A binder for this site had to meet two kinds of chemistry at once: helices presenting methionine, leucine and other nonpolar side chains, and an adjoining loop offering backbone groups and polar side chains. The target was a lysozyme inhibitor LprI-like N-terminal domain-containing protein from Pseudomonadota, possibly a single domain of it, and the binder was a 119-residue nanobody. All structures and effects were computed by comparing predicted interfaces, and none was measured.

Target sequence: MSPRFLLALTPLLFTTMAHAVDCANANDQGTMNQCAAEQYKAADKELNTLYQQITKRLKDNPDAKKLLVSAQRNWVAFRDAECEFSTSTVSGGSVYPLIYSLCNTNLTKARVETFKRYLTCEEGDMSCPVPEA

Starting nanobody: QVQLVESGGGLVQAGGSLRLSCAASGSIASAIRVGWYRQAPGKQRELVAAIFLFGVLLYADSVKGRFTISRDNAKNTVYLQMNSLKPGDTAVYYCNLRLYARGEFQNYWGQGTQVTVSS

Predicted structure:
């Protein structure tokens, strides 16, 4: 019996499965659902990065930061409810996670664009709540 | 069942622009995905840009900021505006349409249009 041989087999099985996802060429429901979830995860990560940048610019204005926290919490609640509504015709079907993830991604990317605009406001823009870096 | 016809390819110098069109024989409004792939000689086909349901956009990292995908649902046409072209963008560009109907996915491909970028 070779202890080094037995220990090597277990990690390799999981590693080989992890690299098999080809989202560009995915044709099965499970893989397409996973790929749409990854699109959402990427959009959500970008949103959180921009949220943190805005929070840093508001460090000296706690009242504005409190308003931002409130706006974002309400927006998340809206996103979840809107996507539940807009995808209701496919609820319970195997395609539902795909469609729901795409809905979430769409709304999240729209919020990303709003945050990008806040971070790049021109001087004197009365519609911009975020100070210059 | 759905036919896709690409147009707008050609020869262009580095730094130039081209606009590709893909006309579909059926509706693209409710497509799960519609977009552009490309394949250079000896390389695997790769995704360039796509529009997913709800209007979600995806770009390959190599084309971000230079290429813009758009569509006109009334004309069942998807476009790829390619700016700041590089020799590495040389490939056959294919239109792809993914539909979902009667519980099944359907994928359609165009015949391709050649894009050649000279230095």
């Amino acid at each position: 019996m070779s202890p080094r041989f037995l220990l090597a087999l277990t990690p390799l099985l999981f590693t080989t499965m992890a690299h098999a996802v080809d989202c560009a060429n995915a044709n099965d429901q499970g893989t397409m659902n996973q790929c749409a979830a990854e699109q959402y995860k990427a959009a959500d990560k970008e949103l959180n990065t921009l949220y943190q940048q805005i929070t840093k610019r508001l460090k000296d204005n706690p009242d504005a930061k409190k308003l931002l926290v409130s706006a974002q919490r309400n927006w998340v609640a809206f996103r979840d409810a809107e996507c539940e509504f807009s995808t209701s015709t496919v609820s319970g079907g195997s395609v539902y996670p795909l469609i729901y993830s795409l809905c979430n991604t769409n709304l999240t990317k729209a919020r990303v664009e709003t945050f990008k605009r806040y971070l790049t406001c021109e001087e004197g823009d009365m519609s911009c709540p975020v100070p210059e870096a | 069942q759905v036919q896709l016809v690409e147009s707008g390819g050609g020869l262009v110098q580095a730094g130039g622009s081209l606009r590709l069109s893909c006309a579909a024989s059926g509706s693209i409004a409710s497509a799960i995905r519609v977009g552009w792939y490309r394949q250079a000689p000896g390389k695997q086909r790769e995704l360039v840009a796509a529009i997913f349901l709800f209007g979600v956009l995806l770009y390959a990292d190599s084309v971000k900021g230079r290429f813009t995908i758009s569509r006109d649902n009334a004309k069942n046409t998807v476009y790829l505006q390619m700016n700041s072209l590089k020799p590495g963008d040389t490939a056959v560009y294919y239109c792809n349409l993914r539909l979902y109907a009667r519980g099944e996915f359907q994928n359609y491909w165009g015949q391709g249009t050649q894009v050649t970028v000279s230095s």

Numbering ran sequentially along each chain, not by an antibody scheme. Residues belong to the binder unless marked as the target's. Each variant was compared with its parent, the best design up to that point.

With R to E at position 33, V to H at 56 and R to Y at 98, the predicted complex seemed far more loosely bound. No reliable pose emerged. In the parent, R33 (CDR1) and R98 (CDR3) had donated hydrogen bonds to the target loop at A24, A26 and N27, while V56 (CDR2) lay against target T105 and N106. Glutamate cannot donate such bonds, which may have contributed.

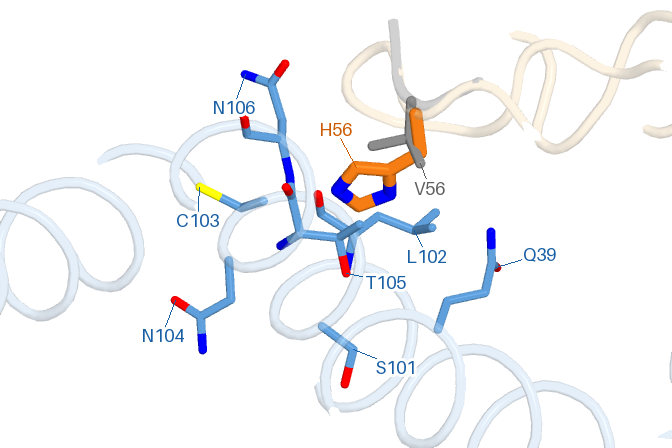
V to H at 56, overlaid on the parent's pose near target T105 and N106, with the old side chain gray, the new one orange and the target blue. These views use one predicted model apiece and draw its polar contacts as dashes; the discussion ignores those that don't recur across predictions.

When F to L at position 52, R to N at 98 and F to I at 105 were modeled, the complex was essentially unaffected. L52 in CDR2 kept target L102 but lost Q39, N98 gave up the loop hydrogen bonds, and I105 in CDR3 lost target L98. Compensation seemed likely, since R33 took over the bonds to target A26 and N27, and I32 settled against target L98.

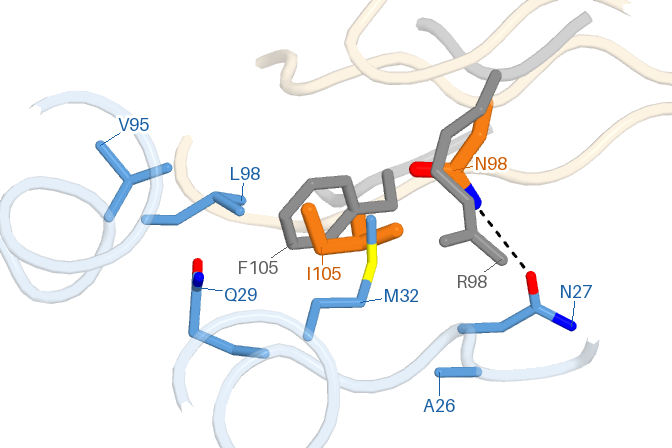
F to I at 105 and R to N at 98, with target N27, M32 and L98.

For L to A at position 53 and F to H at 105, the prediction was little change in binding. A53 lost leucine's contact with target I99. H105 stayed against target M32, left L98 and hydrogen-bonded to Q29. New nonpolar contacts from I32, L47 and V56 may have offset the losses.

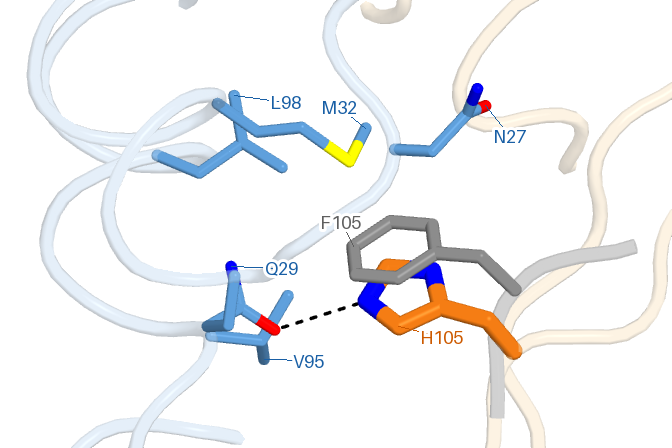
F to H at 105, with target Q29, M32 and L98.

A variant carrying F to E at position 54, R to T at 98 and F to L at 105 was expected to underperform the parent by a wide margin. F54 in CDR2 had covered target I99, L102, C103 and N106, whereas E54 reached only L102 and N106. The contact shifts at 98 and 105 resembled those tolerated earlier, making a carboxylate on this largely nonpolar patch the likeliest cause.

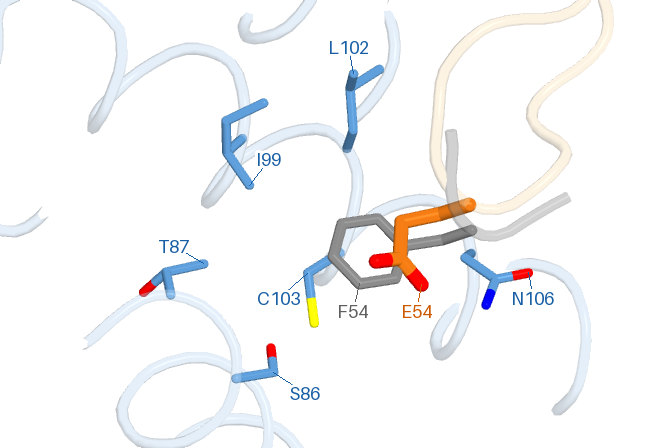
F to E at 54, with target I99, L102, C103 and N106.

With R to K at position 98, Y to L at 100 and N to T at 107, the modeled complex seemed more loosely bound. K98 bonded to the backbone of target N27 in place of arginine's bonds, and L100 still met target V95. T107 lost asparagine's hydrogen bond to target N27, possibly because its shorter side chain fell out of reach.

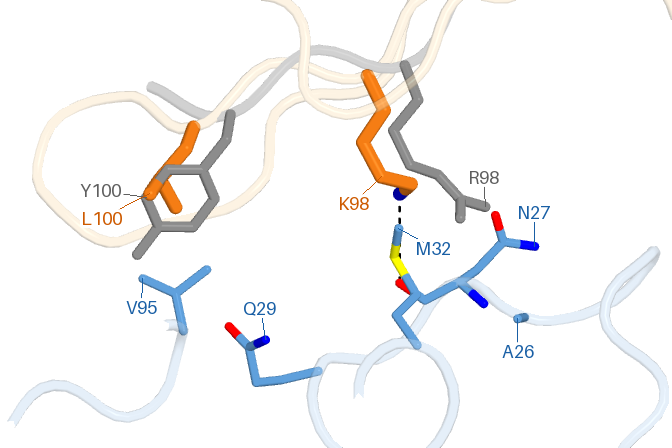
R to K at 98 and Y to L at 100, with target N27, M32 and V95.

When F to W at position 52, Y to F at 100 and F to Y at 105 were modeled, the complex was destabilized. W52 left target Q39 but spread across M32, C35, L98 and L102. F100 remained on target V95 without its hydroxyl, and Y105 traded contact with target L98 for a hydrogen bond to Q29. These contacts did not readily explain the decline.

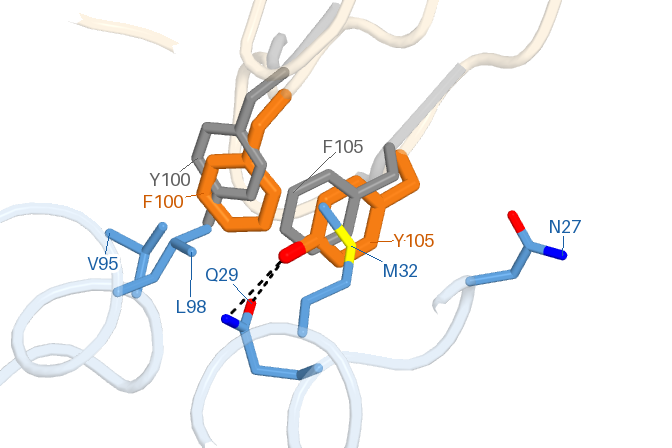
F to Y at 105 and Y to F at 100, with target Q29, V95 and L98.

For I to Y at position 32, F to R at 54 and F to G at 105, the prediction was sharply reduced binding. The model could not place the binder with confidence. I32 had only grazed target L98, I99 and L102, but both phenylalanines had covered nonpolar surface. Replacing one with a charge and the other with no side chain plausibly removed too much packing.

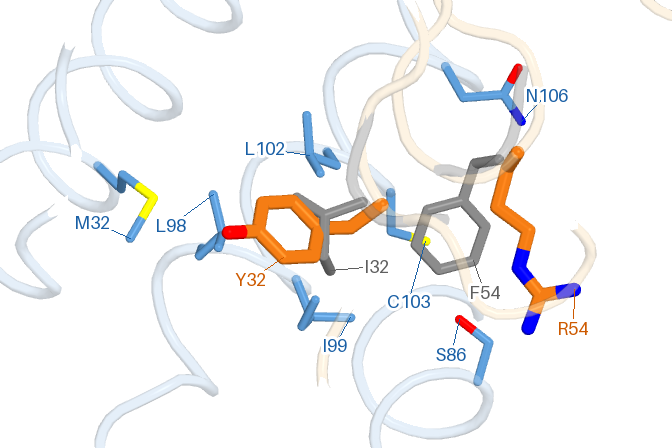
F to R at 54 and I to Y at 32, overlaid on the parent's pose near target L98, I99 and L102.

A variant carrying L to I at position 58 and F to I at 105 was expected to underperform the parent. Position 58 in CDR2 only brushed target Q39 with either residue. I105 retained target M32 but lost Q29 and L98. Because I105 had been tolerated in other company, the cost could not be assigned to it alone.

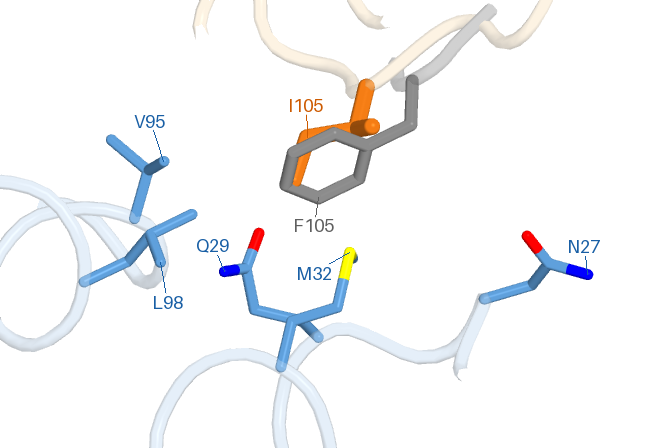
F to I at 105, with target Q29, M32 and L98.

With L to G at position 57 and N to V at 107, the predicted complex seemed more loosely bound. G57 replaced a glancing contact with target K109 by a backbone hydrogen bond. V107 touched target N27 but could not hydrogen-bond to it, and R98 slipped off target M32. As with T107, losing the amide may have mattered.

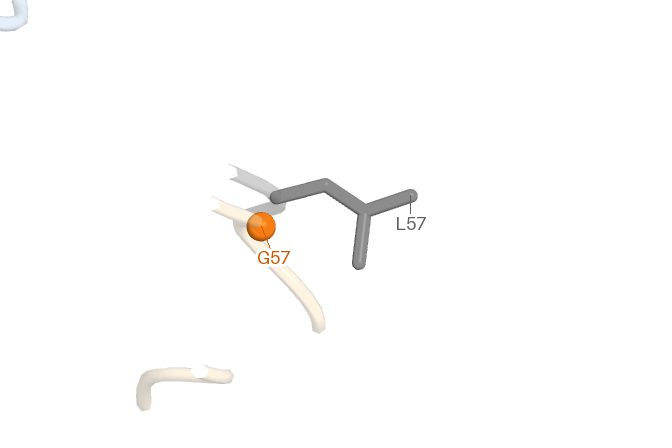
L to G at 57, with no target residue close enough to be drawn.

When R to T at position 33 and F to Y at 105 were modeled, the complex was strongly destabilized. T33 lost arginine's bond to the backbone of target A24, and Y105 kept only target M32. Framework Y37 and R98 also lost their bonds to target A24 and N27, respectively, although new ones formed to target C23 and N25. This suggested that R33 helped hold the loop in register.

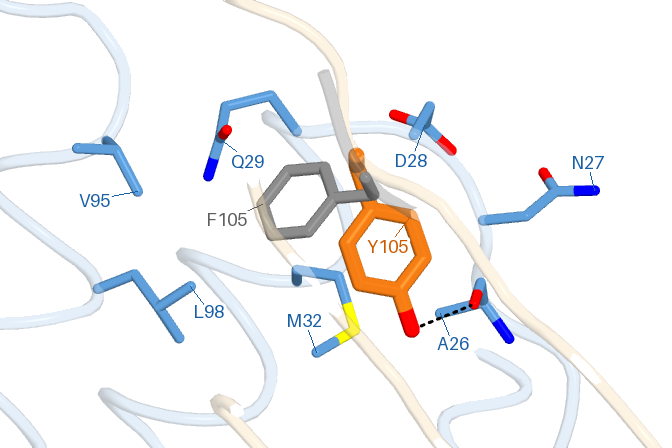
F to Y at 105, with target Q29, M32 and L98.

For F to W at position 52 and L to M at 58, the prediction was enhanced binding, and this variant became the parent. W52 gave up target Q39 but bridged M32, L98 and L102, a nonpolar surface suited to the larger indole. M58 remained peripheral, and R33 gained a bond to the backbone of target C23. Tryptophan was the likelier contributor, and its earlier setback may have reflected the accompanying changes at 100 and 105.

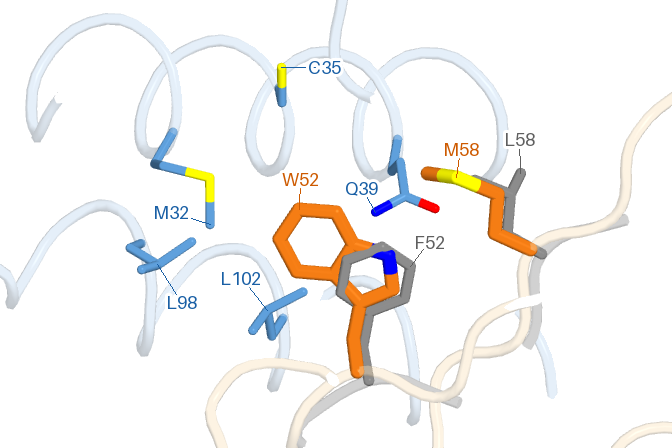
F to W at 52 and L to M at 58, with target M32, Q39, L98 and L102.

A variant carrying F to Y at position 54 and Q to E at 106 was expected to outbind the parent, and replaced it. Y54 preserved the ring's contacts with target I99, L102, C103 and N106 while adding a hydrogen bond to target S86. Neither residue at 106 engaged the target consistently, so the hydroxyl was the more evident explanation, though it was not tested alone.

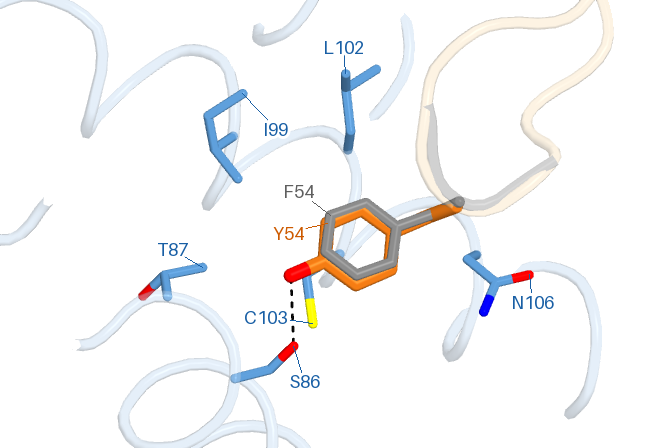
F to Y at 54, with target S86, I99, L102 and N106.

With A to S at position 29 and R to K at 98, the modeled complex seemed just as tightly bound. Position 29 in CDR1 stayed out of the interface. K98 kept target M32 but lost the bonds to A26 and N27, again suggesting that these were dispensable at this position.

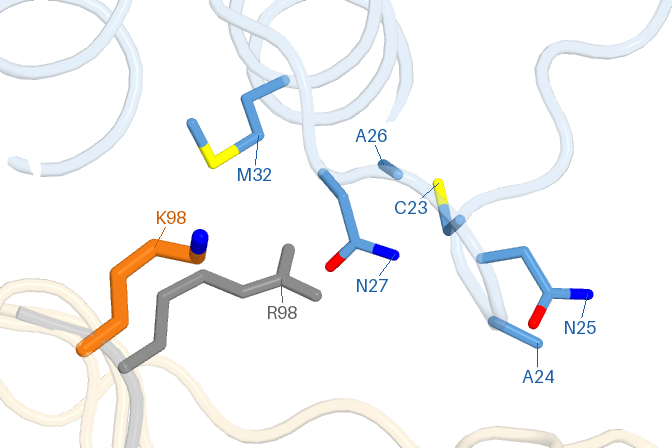
R to K at 98, with target A26, N27 and M32.

When A to S at position 29 and R to S at 102 were modeled, the complex was essentially unaffected. Neither position held a lasting contact with the target before or after, consistent with the neutral result.

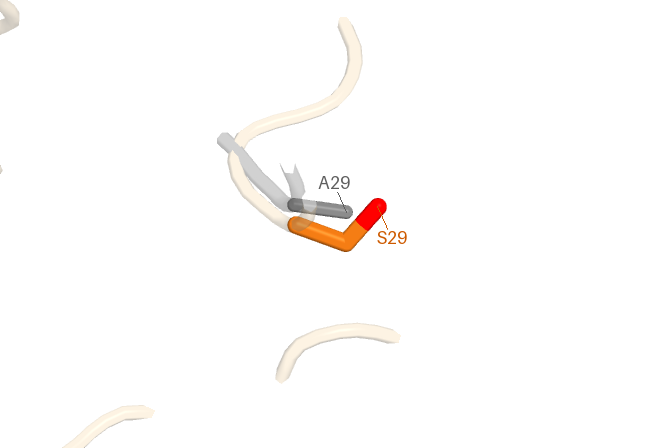
A to S at 29, with no target residue close enough to be drawn.

For W to F at position 52 and Y to L at 100, the prediction was greatly reduced binding. F52 retained target L102 but lost M32 and L98, while L100 still touched target V95. R33 and N107 lost their bonds to target C23 and N27, respectively. The result fitted a role for the indole, although every variant lacking Y100 had also fared worse.

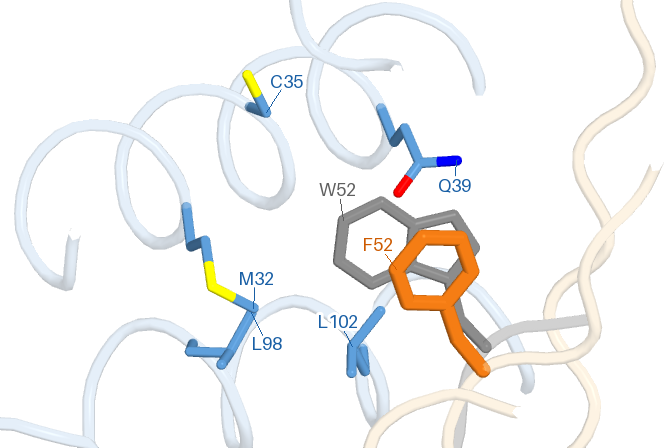
W to F at 52, with target M32, L98 and L102.

A variant carrying V to N at position 34, G to R at 55 and R to K at 98 was expected to outbind the parent, and was adopted. Positions 34 and 55 made no persistent target contact before or after. This time K98 reproduced arginine's bonds to target A26 and N27 and its contact with M32, while F105 gained target D28. The contacts did not clearly account for the gain.

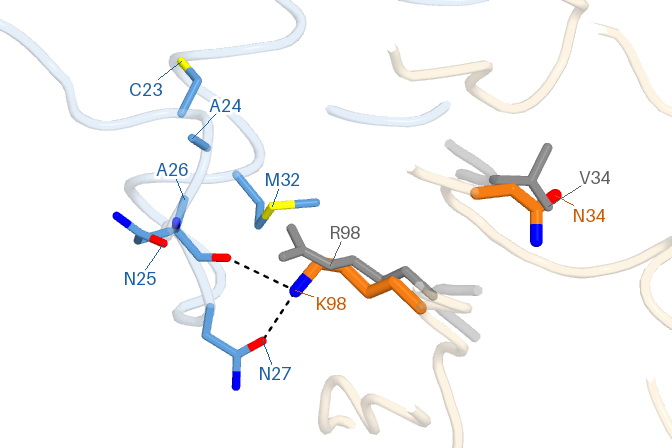
R to K at 98 and V to N at 34, with target A26, N27 and M32.

That variant was the best overall, with a confidently modeled interface and predicted binding far stronger than at the start. It carried N34, W52, Y54, R55, M58, K98 and E106.

Final nanobody: QVQLVESGGGLVQAGGSLRLSCAASGSIASAIRNGWYRQAPGKQRELVAAIWLYRVLMYADSVKGRFTISRDNAKNTVYLQMNSLKPGDTAVYYCNLKLYARGEFENYWGQGTQVTVSS

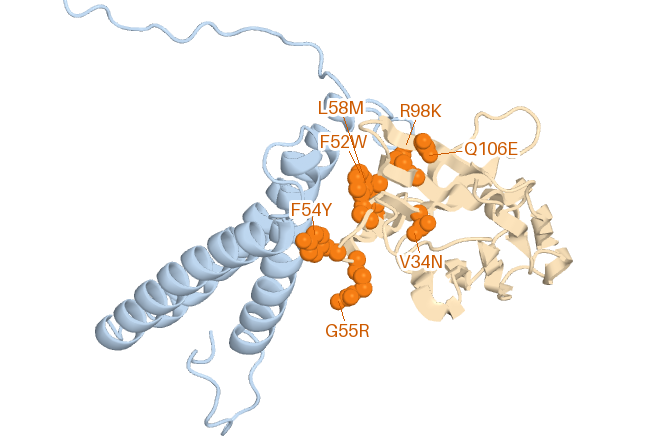
The final complex, with the target pale blue, the binder pale orange and the changed side chains as orange spheres.

The predictions favored large aromatics on the target's helices: W52 over target M32, C35 and L102, and Y54 over target L102, C103 and N106 with its hydroxyl reaching S86. I32, L53 and V56 added nonpolar contact around them. In CDR3, they favored Y100, which in the final model lay on target V95 and bonded to Q29 and S94, and F105 across target Q29, M32 and L98, though some replacements at 105 were tolerated.

At the target loop, they favored hydrogen-bond donors: R33 and Y37 for the backbone around target A24, and N107 for target N27. Position 98 was more permissive, with lysine or arginine able to reach target A26 and N27. The changes to avoid were a charge at 54, loss of R33, replacement of Y100 or N107, and shrinking W52, with the caveat that each was modeled only alongside other changes.